# Shaping a minibinder against FliN

The starting design is an 85-residue minibinder that sits against FliN, a switch protein of the bacterial flagellar motor, by pairing strands with it.

Target sequence: MALNIFPDQQNHGVFHTHAFLEDVPIQISAEIARKRINFGELLKLKKGSTLEFSKLVGEPVDLMIVDPNFDNSSIAARGEIVVVNERYGIRITALARPEDKADTD

Starting binder: SRIRILFDQIEDFVKENADEFIEIAEDLNDNEPARIEIYLVFPDDDDDDFDDDEVEIRVYPENPPGGSGPKIFSFRPEDFELLLR

The two are predicted to dock like this:
């Protein structure tokens, strides 16, 4: 199933896990949040466990385009996590500037 | 409100990696934090159905002792819920 990132999506550029056409093998990811915990706490996770992050609902997340070789990953956009038709998606709120040196840090 | 992730299936995942997590914890004296990074990932078109959105958990020590990369865990949509309210 190819990732659908074509321009004919919603006017917000929401990404879905549904594929209409397969043109380019691009992997898209969005970092939801980061957290620090002990490894012992990790080992205790089970069905029904929750992890809470400091990021607020509605804060933008970074959308990354990932080359399989991993030398060419780049931030493409920022967006909000949404649920559309019981699937997770990203509503684009800002496009990344073409500042490629941020990707080489 | 804070973003939360609720796991509906994670025990197999923990068991598959428990030996490595224990090894890392012992090397770090159990007091070193793990860094957890959570990603929503949209995989390629070779899945046989439409559950393509996944959550990746990347786990690694903040100061890895030589050679250890992150451990990446993926969850299918039925195995987790993002609590966005």

The binder's N-terminus and first strand run along target Gly48 to Val57, and its second strand follows target Ile28 to Ile37. Its first helix rests on target Phe39 and Leu43. All structures and binding outcomes here are computer predictions, not measurements. Each step makes two swaps in the parent, meaning the best design so far.

## The paired strands and nearby loops

Step 1 puts proline in place of Arg2, which lies against target Glu52, and methionine in place of Phe7, which touches target Ser49 and Leu51 and makes backbone hydrogen bonds to Gly48 and Ser49. Judged against the parent, the predicted hold is far looser. No reliable pose emerges. Proline may constrain the terminus, or flexible methionine may brace the strand less well than a ring.

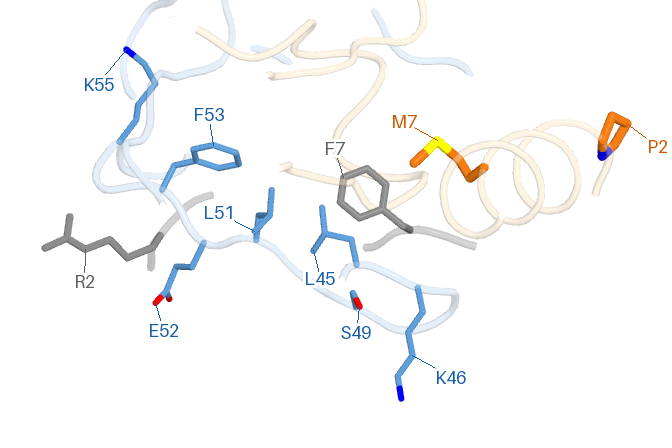
Proline for Arg2 and methionine for Phe7, overlaid on the parent's pose near target Ser49, Leu51 and Glu52, with old side chains gray, new ones orange and target residues blue. Here and below, any dashes link polar atoms that lie close in one sampled model; a bond that most other predictions lack is treated as absent in the text.

Step 2 pairs methionine in place of Phe7 with leucine in place of Phe42, whose ring touches target Thr17, Ile28 and Ile90. The predicted effect on binding is severely detrimental. Again the binder finds no convincing position. Methionine 7 is common to both losses, which makes it a suspect, though it never appears alone.

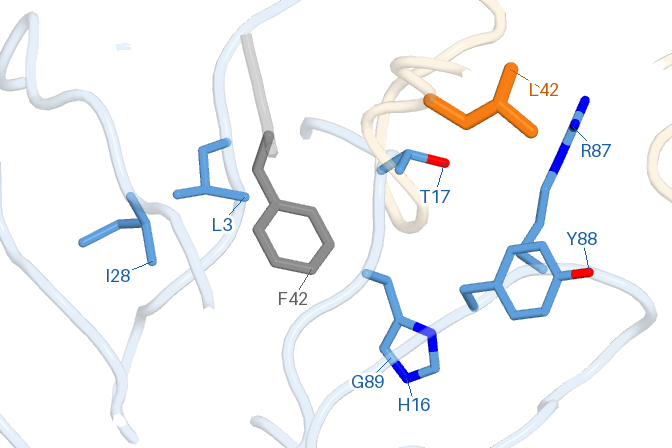
Leucine for Phe42, overlaid on the parent's pose near target Thr17, Ile28 and Tyr88.

Step 3 combines leucine in place of Phe42 with glutamate in place of Asp52, a loop residue with no lasting target contact. Relative to the parent, the pair seems to disfavor the modelled complex. Leucine keeps the backbone bond and contact with target Ile28 but loses Thr17 and Ile90, while Glu52 stays unengaged. The smaller side chain probably underfills this patch.

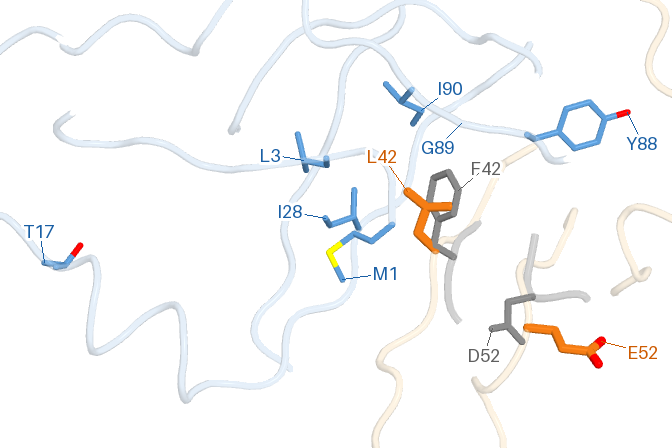
Leucine for Phe42 and glutamate for Asp52, with target Thr17, Ile28 and Ile90.

Step 4 tries leucine in place of Ile3, which nestles among target Ile32, Lys55, Leu56 and Val57, and methionine in place of Leu84, which touches target Ile81. The bottom line is much poorer predicted binding. There is no dependable pose to explain why. Both swaps preserve hydrophobicity, so shape may matter.

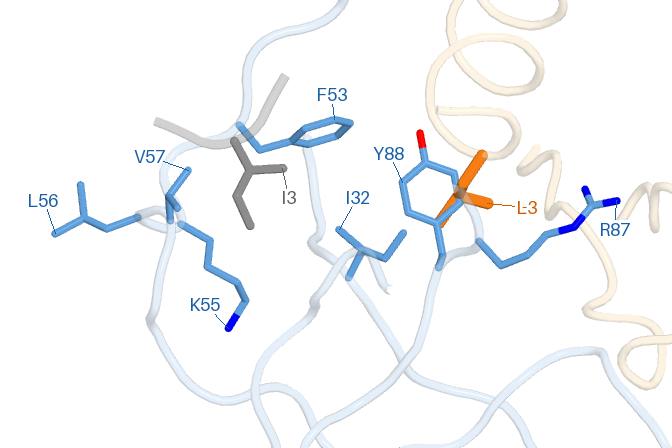
Leucine for Ile3, overlaid on the parent's pose near target Ile32, Lys55, Leu56 and Val57.

Step 5 puts arginine in place of Asp8, which only grazes target Lys47, and glutamate in place of the unengaged Asp52. If both are introduced, binding is expected to weaken sharply. The placement becomes uncertain. One possibility is that arginine brings an unwelcome positive charge near that lysine.

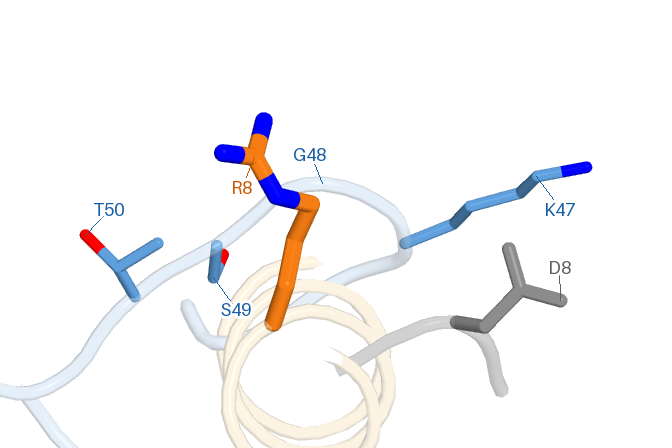
Arginine for Asp8, overlaid on the parent's pose near target Lys47 and Gly48.

## The ends of the second strand and the approach to the first helix

Step 6 uses tyrosine in place of Ala34, which touches target Phe39 and bonds to the backbone of Ile37, and phenylalanine in place of Asp44, which has no regular partner. The variant's predicted hold is looser than the parent's. Yet Tyr34 adds side-chain contact with target Ile37, and Phe44 reaches target Ile26, Gln27 and Ile28. These gains don't explain the loss, but they show that more contact need not score better.

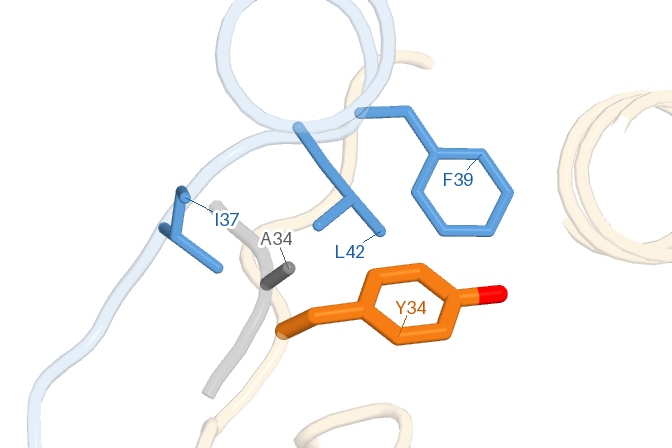
Tyrosine for Ala34, with target Ile37, Phe39 and Leu42.

Step 7 places methionine in place of Ile3, at the cleft beside target Ile32, and leucine in place of Ile10, which leans on target Leu45 and Lys46. The computed effect on binding is detrimental. Met3 keeps its backbone bonds but loses target Leu56, Leu10 disengages, and binder Val14 leaves target Leu43. A poorer fit at either site could be responsible.

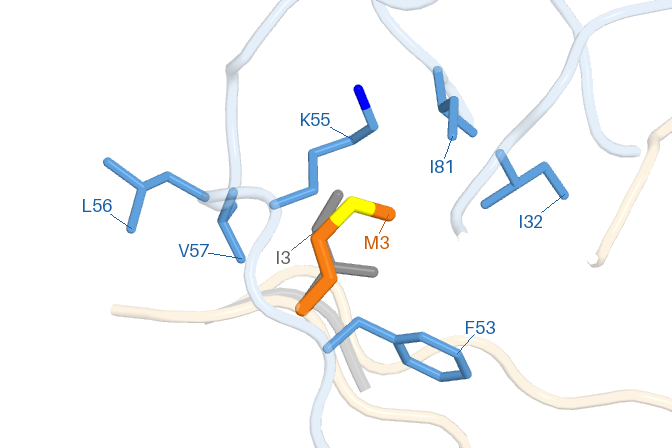
Methionine for Ile3, with target Ile32, Lys55, Leu56 and Val57.

Step 8 takes glycine in place of Val14, a first-helix residue touching target Leu43, and threonine in place of the unpartnered Asp44. The pair seems to favor the modelled complex, and this variant becomes the parent. Gly14 makes a backbone hydrogen bond to target Leu45, binder Ile10 and Glu11 gain backbone bonds to target Lys47, and Thr44 touches target Ile26. Removing the valine side chain plausibly lets the backbones approach, trading some side-chain packing for hydrogen bonds, though threonine may contribute too.

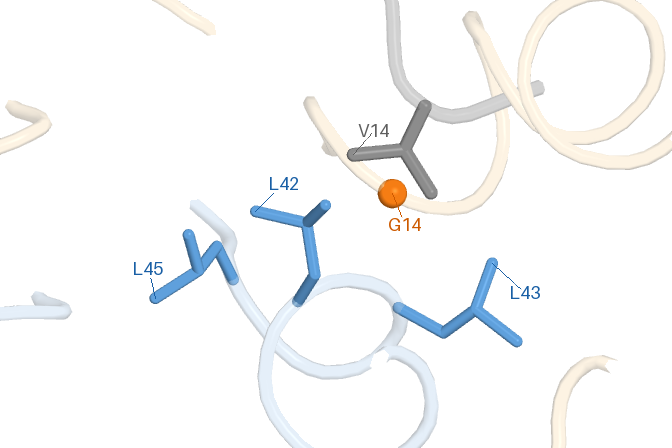
Glycine for Val14, with target Leu42, Leu43 and Leu45.

## Around the target helix at Phe39

Step 9 puts tyrosine in place of Phe21, which lies over target Phe39, Leu42 and Leu43, and threonine in place of Val59, which meets target Phe39 and Leu42. The bottom line is far poorer predicted binding. Tyr21 keeps its neighbors, but Thr59 only brushes target Leu42, and binder Leu28 loses target Leu43. Both swaps bring a hydroxyl to a greasy surface, where shedding its water is probably costly.

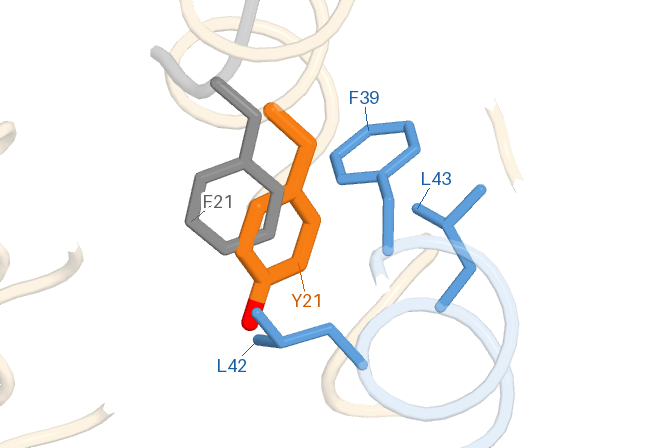
Tyrosine for Phe21, with target Phe39, Leu42 and Leu43.

Step 10 tries glycine in place of Glu11, which has a backbone bond and a salt bridge to target Lys47, and threonine in place of Leu28, which covers target Phe39 and Leu43. With these introduced, binding is expected to weaken. Gly11 retains only glancing contact, Thr28 disengages, and binder Ile10 loses its bond to target Lys47. Losing the charge pair, the hydrophobic cover or both could account for it.

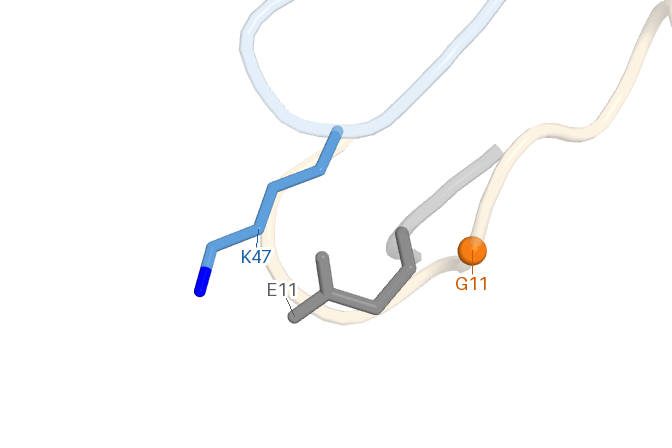
Glycine for Glu11, with target Lys47.

Step 11 uses isoleucine in place of Glu32, a loop residue that touches target Phe39 and bonds to its backbone, and leucine in place of Ile38, which pairs with target Ile32 and Ala33 and contacts Phe53. The predicted hold is far looser. The binder shifts, its Ile32 makes no lasting contact, and its Leu38 only skims target Leu42. Isoleucine's branching suits strands, so leucine at 38 may unsettle the pairing, but the loop swap could equally be responsible.

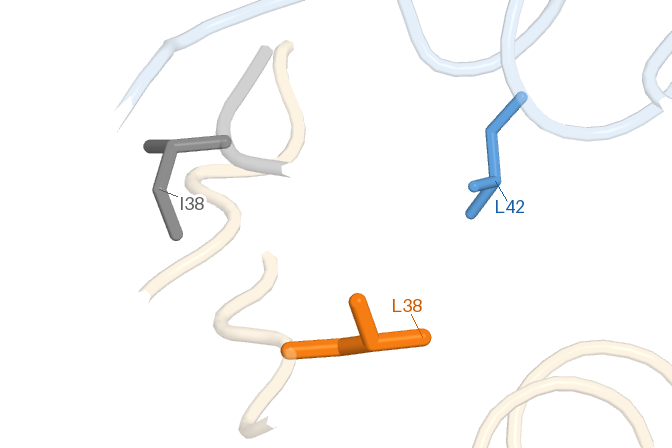
Leucine for Ile38 near target Leu42, with the parent overlaid on the new pose.

Step 12 puts leucine in place of Glu32, again beside target Phe39, and proline in place of Thr44, which touches target Ile26. The predicted effect is strongly detrimental. No trustworthy pose remains. Binder position 32 may need a polar side chain despite its aromatic neighbor, or proline may distort the loop after the second strand.

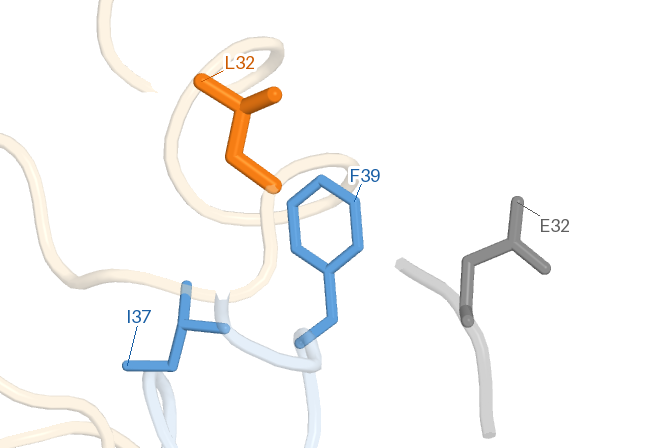
Leucine for Glu32, overlaid on the parent's pose near target Ile37 and Phe39.

## The N-terminus and its companion sites

Step 13 combines proline in place of Arg2, now touching target Glu52 and Phe53, with leucine in place of Ala25, which touches target Phe39. Relative to the parent, this seems to disfavor the modelled complex. Pro2 keeps only target Glu52, Leu25 gains no new partner, and the hydrogen bonds of binder Asn29 and Asp30 rearrange. Proline's shorter reach or crowding by leucine may be the cause.

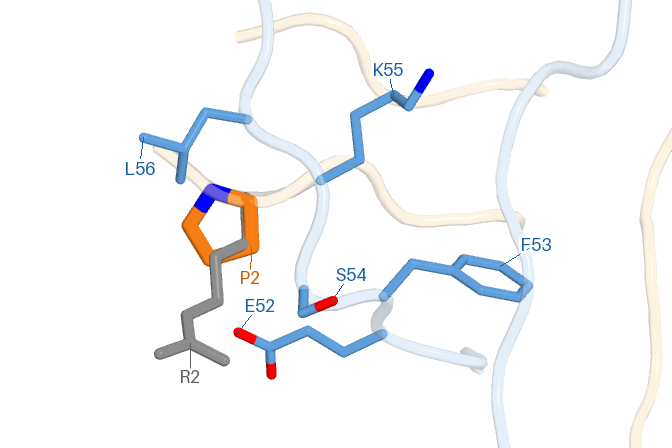
Proline for Arg2, with target Glu52, Phe53 and Lys55.

Step 14 joins proline in place of Arg2 with histidine in place of Glu11, the salt-bridge partner of target Lys47. The bottom line is poorer predicted binding. Pro2 again loses target Phe53, His11 hardly reaches target Lys46 and Lys47, and binder Gly14 loses its bond to target Leu45. Like glycine, histidine lacks a negative charge, which may loosen this whole stretch.

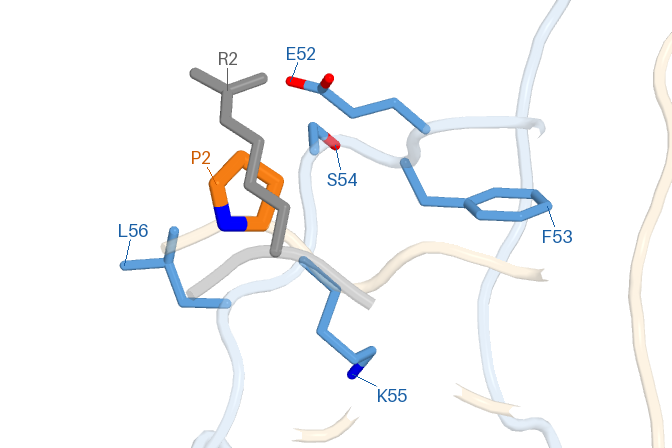
Proline for Arg2, with target Glu52, Phe53 and Ser54.

Step 15 puts lysine in place of Ile3, which sits among target Ile32 and Lys55 to Val57, and valine in place of Ile5, which touches target Phe53 and bonds to the backbone of Leu51. If both are introduced, binding is expected to improve, so this variant becomes the parent. Lys3 still lies along target Lys55 to Val57 and adds hydrogen bonds to the backbone of target Ile32 and Glu59. Val5 keeps its predecessor's contacts. Lysine's amine probably supplies an anchor that leucine and methionine cannot, although valine's share is not separated.

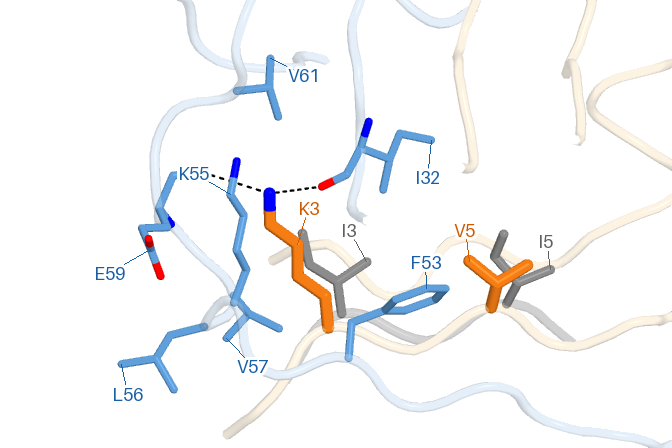
Lysine for Ile3 and valine for Ile5, with target Ile32, Phe53, Val57 and Glu59.

Step 16 tries proline in place of Glu32, the backbone partner of target Phe39, and leucine in place of Phe42, which now touches target Ile28, Tyr88, Gly89 and Ile90. Judged against the parent, the predicted hold is far looser. The binder adopts another pose, with Pro32 disengaged and Leu42 bonded to target Ala30 instead of Ile28. Proline lacks a backbone NH and leucine is smaller than the ring, so either might release the second strand from its register.

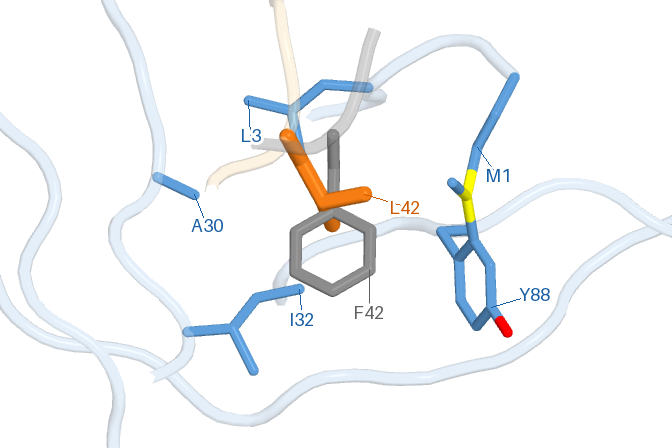
Leucine for Phe42 near target Ala30, Ile32 and Tyr88, with the parent overlaid on the new pose.

## The whole interface

The best design is the one from step 15, carrying Lys3, Val5, Gly14 and Thr44. Its interface is confidently modelled, and its predicted binding is far better than the starting design's.

Final binder: SRKRVLFDQIEDFGKENADEFIEIAEDLNDNEPARIEIYLVFPTDDDDDFDDDEVEIRVYPENPPGGSGPKIFSFRPEDFELLLR

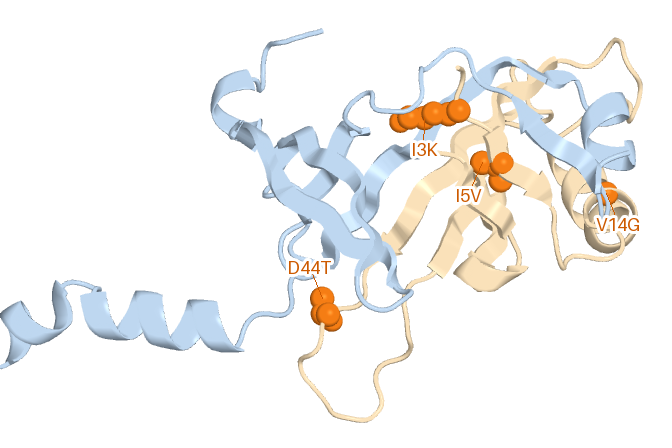
The final complex, with the target pale blue, the binder pale orange and the changed side chains as orange spheres.

## What FliN wants from a binder

Because the swaps come in pairs, preferences at single positions are inferences. The predictions favor backbone pairing on both sides, with binder residues 1 to 7 along target Gly48 to Val57 and residues 34 to 42 along target Ile28 to Ile37. They favor phenylalanine at binder positions 7 and 42, isoleucine at 38, and lysine at 3, accompanied by valine at 5, to reach the target backbone.

Around target Phe39, Leu42 and Leu43, they favor nonpolar cover from binder Phe21, Leu28 and Val59, with Ala25 and Ala34 left small. Binder Gly14 allows a close backbone approach, Glu11 complements target Lys47, and Thr44 offers a modest side chain beside target Ile26.

They argue against hydroxyls on that hydrophobic patch, proline at binder positions 2, 32 or 44, arginine at 8, and replacing binder Glu32 with a greasy residue. Even conservative hydrophobic exchanges along the paired strands deserve caution.